The most distinctive residue of this site is a glutamate on a target helix, which the starting nanobody meets with both a lysine and a serine. The target is the hydrogenase maturation nickel metallochaperone HypA from a Chloroflexota bacterium; proteins of this family help deliver nickel to hydrogenases. Structures and outcomes alike were computed, not measured, and experiments might show different effects.

Target sequence: MHEMRTAQRLVDEAVELMAEERAECVTDIEVVLDSAARLTADSVRQQFEVAAHGTPAEGAALHVRLAPGRYWCVDCTFEFSSLAPCGGACPRCGRRVLSLDGEAAAHVVAIGVAAP

Starting nanobody sequence: QVQLQESGGGLVQPGGSLRLSCSASGSFFNLDKMGWYRQALGKQRELVANISSRGSTNYIDSVKGRFTISRDNAKNMVYLQMNSLKPEDTAVYFCNAKNRPFGGGTKIISYWGQGTQVTVSS

Residues are numbered sequentially along each chain, not by an antibody scheme. The glutamate is target Glu21. In the starting design, binder Lys98 formed a salt bridge with it and packed against it, while binder Ser110 added a hydrogen bond. Both belong to CDR3, the loop that supplied much of the interface. Further along that loop, Thr106, Ile108 and Ser110 made backbone-to-backbone hydrogen bonds with target Ala115, Val113 and Ile111, on and beside a target strand. Lys107 formed a salt bridge with target Asp28, and Tyr111 packed on target Ala110.

The binder's framework contributed too. Arg45 formed a salt bridge with target Glu13, Tyr37 met Glu20, and Trp112 packed on Leu17 and Val109. The site therefore combined acidic helix residues with a strand edge and small or greasy side chains.

### Trial 1: K107T and Y111H

This trial combined K107T and Y111H in CDR3, and predicted binding was weaker than for the starting design. Before the edits, Lys107 held target Asp28 through a salt bridge and Tyr111 packed on target Ala110. The model did not place either replacement reliably, so their new contacts are unknown. Threonine carries no charge and could not have kept the salt bridge, but whether that loss mattered cannot be told from a paired change. The starting design remained the running best.

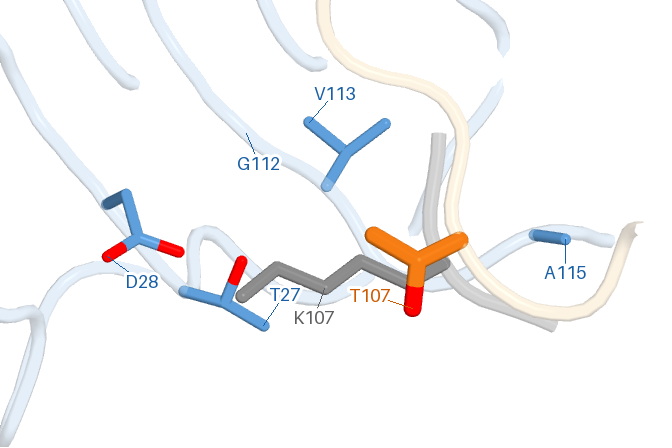
Close-up of K107T, with the old side chain in gray, the new one in orange and target residues including Asp28 and Val113 in blue. Each close-up shows one of several predicted models, with close polar atoms joined by dashes; a bond that most other predictions lack is treated as absent in the text.

### Trial 2: T106I and I108V

With T106I and I108V made together, the nanobody was predicted to bind more weakly. Thr106 and Ile108 had each paired with the target through backbone hydrogen bonds, to Ala115 and Val113 respectively. Neither new side chain had a dependable position in the model. Because the listed bonds were made by backbone rather than side chains, the contacts do not explain the result. The starting design stayed in place for the next trial.

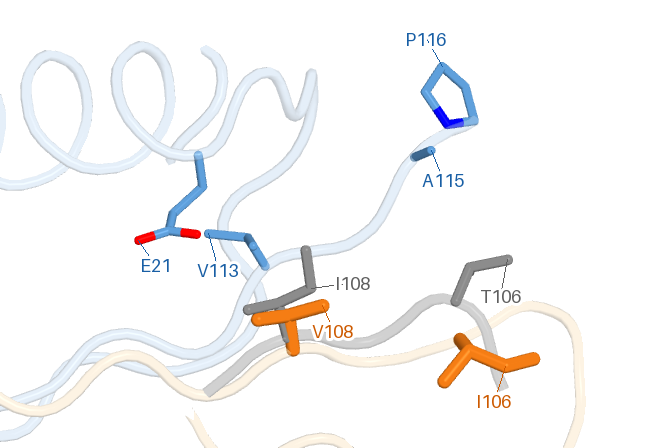
Close-up of T106I and I108V near target residues Glu21, Val113 and Ala115.

### Trial 3: K107E and I108F

The edits K107E and I108F were predicted to strengthen binding, and both were carried forward. Glu107 gave up the salt bridge with target Asp28, but made a backbone-to-backbone hydrogen bond with Val113 and packed on Ala115. Phe108 kept the backbone pairing with Val113 that Ile108 had made, and added packing against Val113 and Glu21.

Nearby, binder Thr106 gained hydrogen bonds to Thr27 and Asp28 and packed on Gly112, while Lys98 lost its packing on Glu21 but kept the salt bridge. The larger, aromatic side chain at 108 probably helped by covering more of the target, though the trial does not separate its share from that of Glu107.

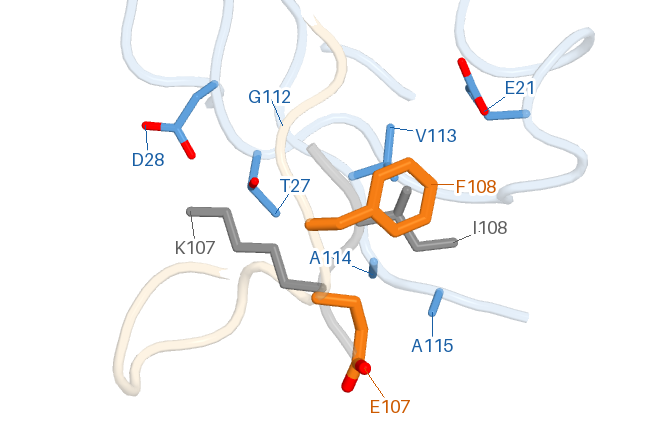
Close-up of K107E and I108F near target residues Glu21, Asp28, Val113 and Ala115.

### Trial 4: S110R

The single edit S110R was predicted to weaken binding greatly. In the running best, Ser110 hydrogen-bonded to and packed on target Glu21, and its backbone paired with Ile111. The model gave no trustworthy placement for Arg110. Its positive charge would seem to suit Glu21, but arginine is much larger than serine and may not have fitted beside Lys98, which already occupied that glutamate. Ser110 was kept.

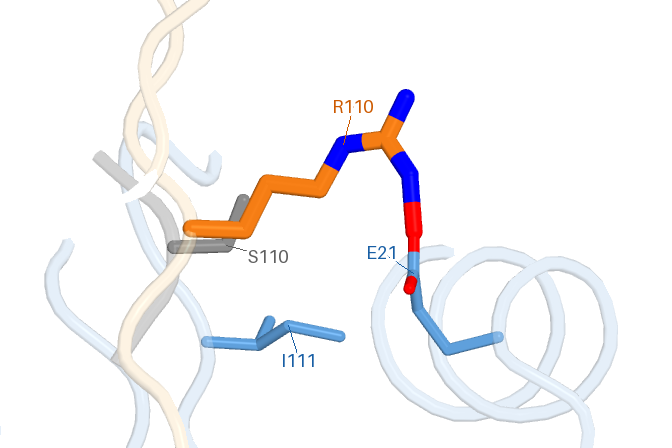
Close-up of S110R near target residues Glu21 and Ile111.

### Trial 5: K98D

Predicted affinity fell sharply with K98D, another single edit in CDR3. Lys98 had formed a salt bridge with target Glu21. Aspartate reversed the charge, and the model could not settle how it would sit. A likely reason for the drop is that a favorable pairing of opposite charges gave way to two negative charges near each other. The running best kept Lys98.

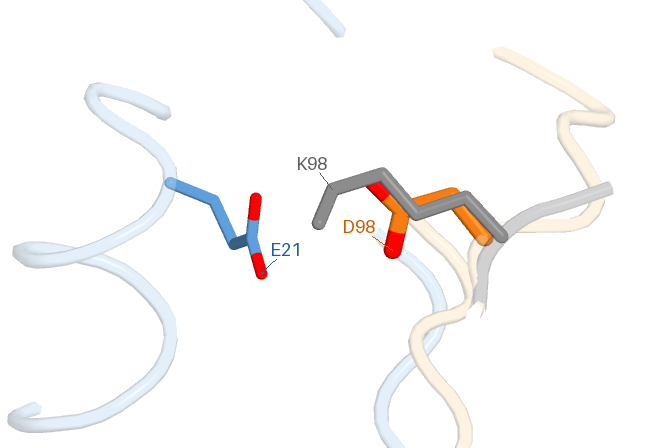
Close-up of K98D near target residue Glu21, with the variant laid onto the earlier design's pose.

### Trial 6: E107K and S110R

This trial joined E107K, which put the original lysine back, to S110R, and predicted binding was far weaker. Glu107 had paired with the backbone of target Val113 and packed on Ala115; Ser110 had engaged Glu21 and the backbone of Ile111. The variant's contacts at both positions remained unresolved. S110R had given an equally large predicted loss alone on this same background, so restoring Lys107 did not rescue it. The added effect of E107K could not be read from the pair, and neither edit was kept.

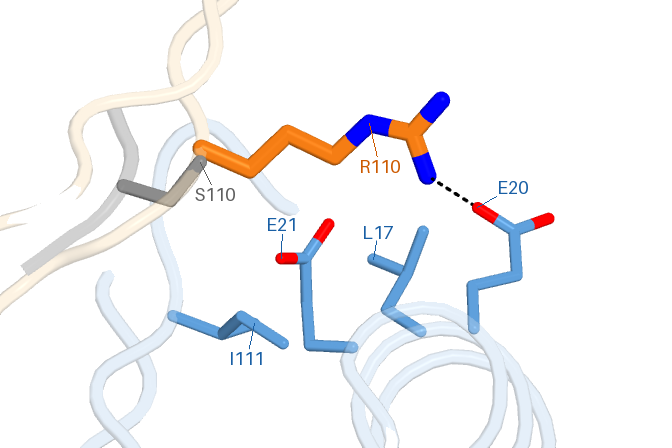
Close-up of S110R as modelled in this trial, near target residues Leu17, Glu20, Glu21 and Ile111.

### Trial 7: K98D and I109F

K98D returned here alongside I109F, and the pair was predicted to bind far more weakly than the running best. Lys98 still supplied the salt bridge to target Glu21, whereas Ile109 made only slight contact with Ala110, Ile111 and Gly112. Neither Asp98 nor Phe109 was placed with any certainty. The charge reversal may again have been costly, as K98D alone had been on this background, but the trial says little about phenylalanine at 109. The running best was unchanged.

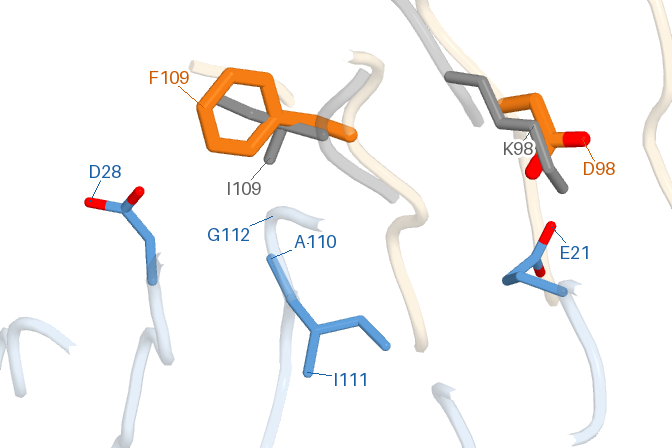
Close-up of K98D and I109F near target residues Glu21, Asp28, Ala110 and Ile111.

### Trial 8: G105S and F108P

Changing two CDR3 positions, G105S and F108P, was predicted to weaken binding by a large margin. Gly105 had lain only lightly against target Thr27, Val113 and Ala114. Phe108 had done more, packing on Glu21 and Val113 while its backbone paired with Val113. No reliable contacts could be assigned to Ser105 or Pro108. Proline is smaller than phenylalanine and not aromatic, so lost packing is a plausible reason, although G105S may have contributed. Gly105 and Phe108 were retained.

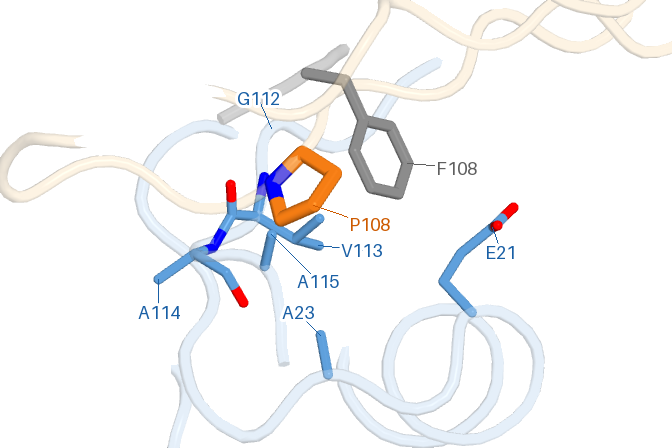
Close-up of F108P near target residues Glu21, Gly112, Val113 and Ala114, with the variant laid onto the earlier design's pose.

### Trial 9: I109W

With I109W as its only edit, the nanobody was predicted to bind more tightly. Ile109 had made little use of its place beside the target strand, touching Ala110, Ile111 and Gly112 only lightly. Trp109 packed firmly on all three and also reached Asp28. The larger aromatic surface probably explains the gain, since it could cover several small or nonpolar target residues at once. Trp109 joined Glu107 and Phe108 in the running best.

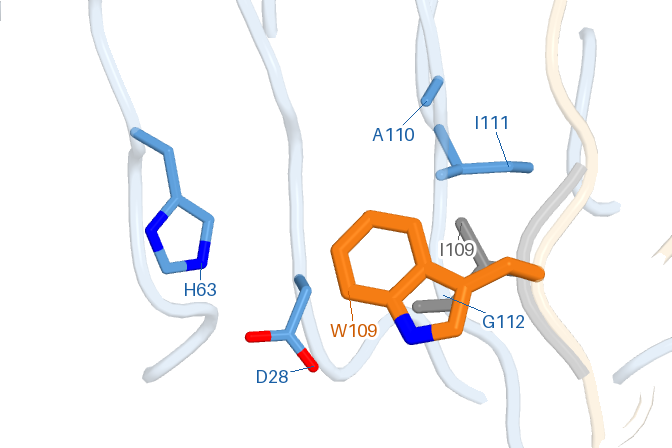
Close-up of I109W near target residues Asp28, Ala110, Ile111 and Gly112.

### Trial 10: K98F

The edit K98F caused a large drop in predicted affinity. Lys98 had continued to form its salt bridge with target Glu21, and the model offered no clear position for the phenylalanine that replaced it. Phenylalanine is uncharged and cannot form a salt bridge, which probably accounts for at least part of the loss. The running best retained Lys98 beside Ser110.

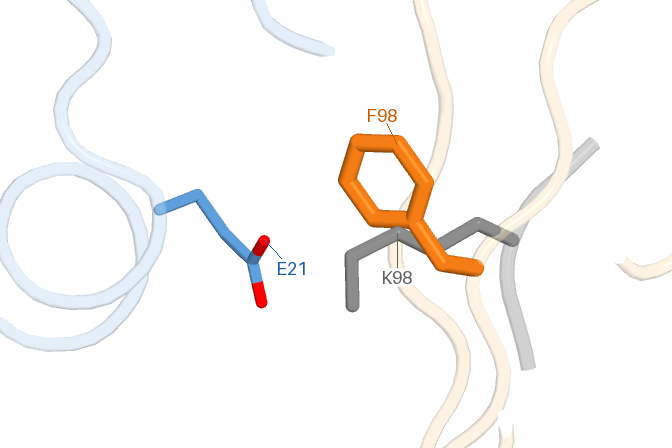
Close-up of K98F near target residue Glu21.

### Trial 11: E107K

Tested alone, E107K left predicted binding about the same. Glu107 had made a backbone-to-backbone hydrogen bond with target Val113, and its side chain had hydrogen-bonded to the backbone of Ala115. Lys107 exchanged these for a salt bridge with Asp28. Elsewhere, Lys98 packed on Glu21 and the backbone of Thr106 paired with Ala115.

The likely reading is that one set of polar contacts stood in for another, with little net effect. Glu107 stayed in the running best.

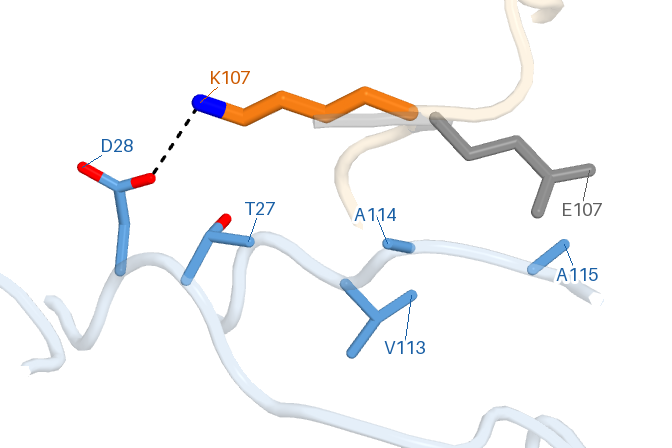
Close-up of E107K near target residues Asp28, Val113, Ala114 and Ala115.

### Trial 12: K98Y and G105L

K98Y and G105L were made together and were predicted to bind far more weakly. Lys98 had held target Glu21 by its salt bridge, while Gly105 had only light contact with Thr27 and Ala114. The model left both new side chains without a settled position. Tyrosine is polar but lacks lysine's positive charge, a probable handicap at Glu21. Leucine's added bulk at 105 could also have mattered, and the pair does not separate the two. Neither edit went forward.

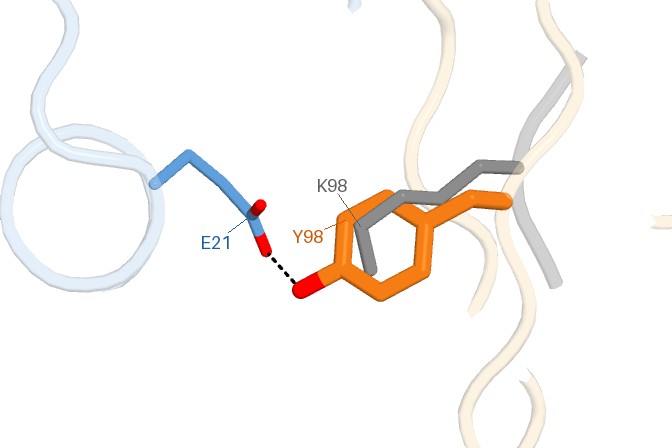
Close-up of K98Y near target residue Glu21.

### Trial 13: S110G and Y111F

The neighboring edits S110G and Y111F were predicted to weaken binding greatly. Ser110 had hydrogen-bonded to and packed on target Glu21, with its backbone paired to Ile111; Tyr111 had packed on Ala110. What replaced those contacts could not be determined. Glycine has no side chain with which to reach Glu21, which may be part of the reason, but the effect of removing tyrosine's hydroxyl group was not isolated. Ser110 and Tyr111 both remained.

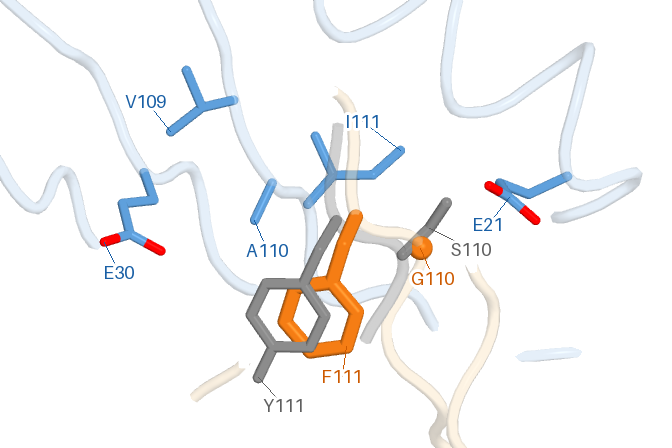
Close-up of S110G and Y111F near target residues Glu21, Val109, Ala110 and Ile111.

### Trial 14: S110N

S110N, made alone, also brought a large predicted loss of affinity. It replaced the serine that met target Glu21 through its side chain and Ile111 through its backbone. Asn110 could not be positioned reliably. Asparagine is polar, as serine is, so polarity alone does not account for the result; its greater size may have been harder to accommodate beside Lys98. The running best kept Ser110.

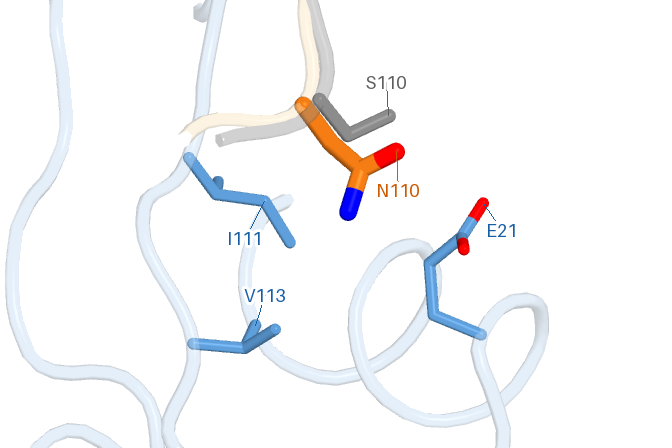
Close-up of S110N near target residues Glu21, Ile111 and Val113.

### Trial 15: E107F and F108S

The trial placed E107F beside F108S, in effect moving the aromatic ring one position along the loop, and predicted binding was weaker. Phe107 packed on target Thr27 and Val113, but Glu107's hydrogen bonds to Val113 and Ala115 were gone. Ser108 preserved the backbone pairing with Val113 but lost Phe108's packing on Glu21 and Val113.

Two gains elsewhere, a hydrogen bond from Arg45's backbone to Glu16 and packing of Lys98 on Glu21, did not make up the difference. Serine's small side chain probably left too little packing at 108, although E107F may share the blame. The previous running best stood.

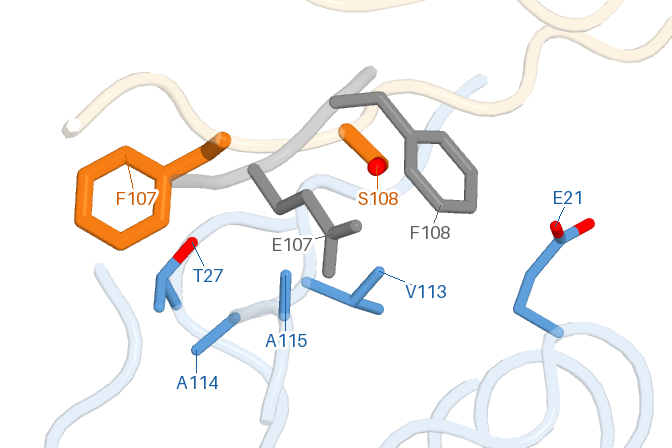
Close-up of E107F and F108S near target residues Glu21, Thr27, Val113 and Ala115.

### Trial 16: K98D and S110R

Here K98D and S110R were made together for the first time, and the nanobody was predicted to bind more tightly. Arg110 formed salt bridges with target Glu20 and Glu21, packed on Leu17 and kept the backbone pairing with Ile111. Asp98, by contrast, sat near Glu21 with the same negative charge, which is not a favorable contact in itself.

The whole pose also shifted. Leu11 now packed on Thr77, Val92 packed on Leu100, and Arg45's side chain hydrogen-bonded to the backbone of Val108. Tyr37 lost its packing on Glu20, and Trp112 lost Leu17.

The gain may reflect arginine taking over the acidic patch once lysine had left. Each edit had failed alone in the predictions, but those tests were made with Ile109 rather than Trp109, so the background differed as well. Both edits entered the running best.

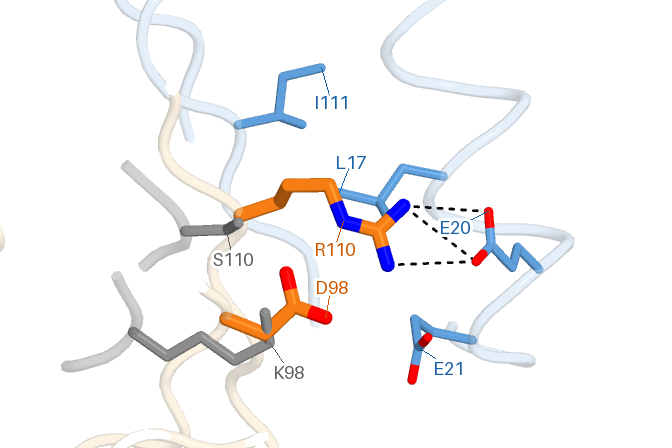
Close-up of K98D and S110R near target residues Leu17, Glu20, Glu21 and Ile111.

### Trial 17: W109M and R110V

W109M and R110V together were predicted to weaken binding by a wide margin. Met109 still packed on target Ile111 and Gly112 but no longer on Asp28 or Ala110. Val110 kept the backbone pairing with Ile111 and packed on Glu21 and Ile111, yet lost Arg110's salt bridges and its packing on Leu17.

Other contacts rearranged. Lys33 formed a salt bridge with Glu21, Glu107 packed on Ala114, and Trp112 packed on Leu17 but left Val108. Phe94 lost His107, and Thr106 lost its packing on Ala115. The missing positive charge at 110 is a likely cause, but the reduced packing at 109 could be another. Trp109 and Arg110 were kept.

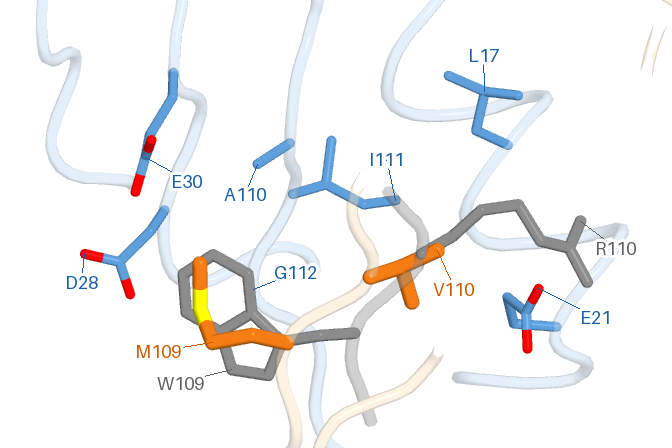
Close-up of W109M and R110V near target residues Leu17, Glu21, Asp28 and Ile111.

### Trial 18: T106V and F108E

Predicted affinity fell heavily when T106V and F108E were combined. Thr106 had paired with the backbone of target Ala115 and packed on it. Phe108 had packed on Leu17, Glu21 and Val113, with its backbone also bonded to Val113. The model gave no sure account of either replacement. Glutamate at 108 would bring a negative charge toward Glu21 in place of an aromatic ring, a plausible source of trouble, though T106V was not tested separately. The running best was left as it was.

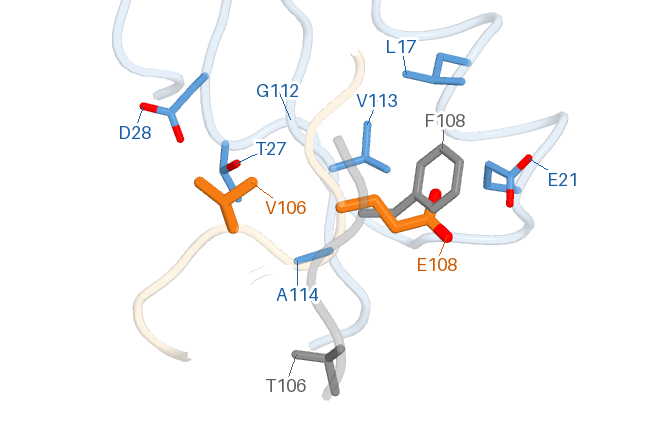
Close-up of T106V and F108E near target residues Leu17, Glu21, Asp28 and Val113, with the variant laid onto the earlier design's pose.

### Trial 19: R100K

R100K, a conservative edit in CDR3, produced essentially no change in predicted binding. Arg100 had formed a salt bridge with target Glu21, while Lys100 made no lasting contact with the target. The loss may have mattered little because Arg110 also engaged Glu21. Arg100 was retained.

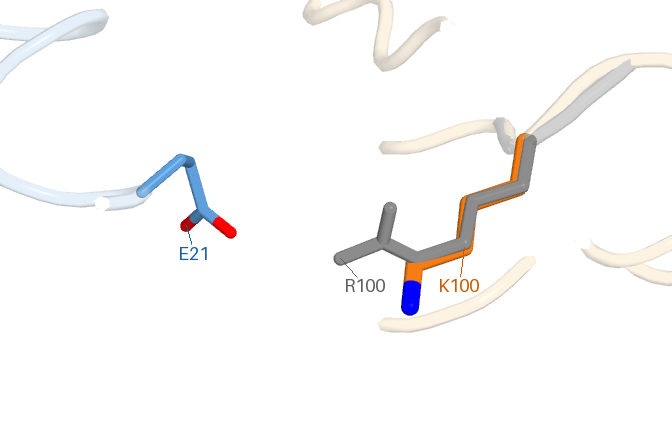
Close-up of R100K near target residue Glu21.

### The overall best

The overall best was the design from trial 16, carrying K98D, K107E, I108F, I109W and S110R. It was predicted to bind far more tightly than the starting nanobody.

Final nanobody sequence: QVQLQESGGGLVQPGGSLRLSCSASGSFFNLDKMGWYRQALGKQRELVANISSRGSTNYIDSVKGRFTISRDNAKNMVYLQMNSLKPEDTAVYFCNADNRPFGGGTEFWRYWGQGTQVTVSS

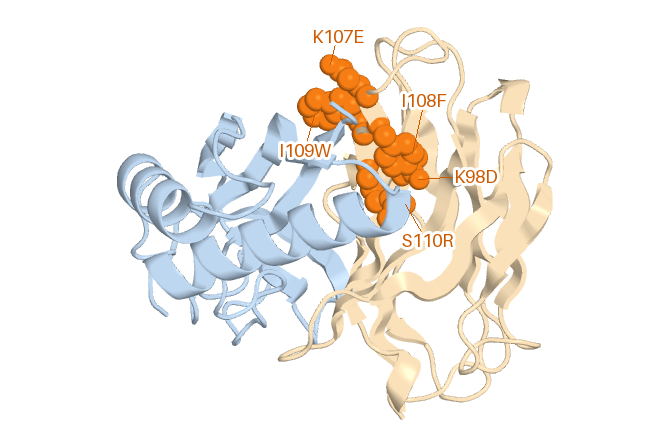
The whole final complex, with the target in pale blue, the binder in pale orange and the side chains that differ from the start as orange spheres.

### What this target wants from a binder

The predictions favored a positive charge facing target Glu20 and Glu21, but its position depended on the rest of the loop. With Ser110 present, Lys98 did this work, and every replacement tried there was predicted to be much weaker. In the final design Arg110 took over, with Asp98 beside it. These two positions are best changed together, ideally with Trp109 in place, because Arg110 was never tested successfully without both partners. Position 100 was more forgiving: arginine and lysine were predicted to perform alike.

Positions 108 and 109 favored large aromatic side chains. Phe108 covered Leu17, Glu21 and Val113, and every design that replaced it with proline, serine or glutamate was predicted to be weaker, though always with a second edit present. Trp109 has the clearest support, since it improved the prediction on its own by covering Asp28, Ala110, Ile111 and Gly112. Position 107 tolerated either glutamate or lysine once Phe108 and Trp109 were present.

The backbone pairing of 106, 108 and 110 with Ala115, Val113 and Ile111 is worth preserving, as are the framework contacts of Arg45 with Glu13 and Trp112 with the strand, which were never edited directly. Changes at Gly105, Thr106 and Tyr111 appeared only in weaker pairs, so caution there is sensible but not proven necessary. Above all, the predictions advise against removing positive charge from the Glu21 region without supplying it elsewhere, and against trading the aromatic side chains at 108 and 109 for smaller ones.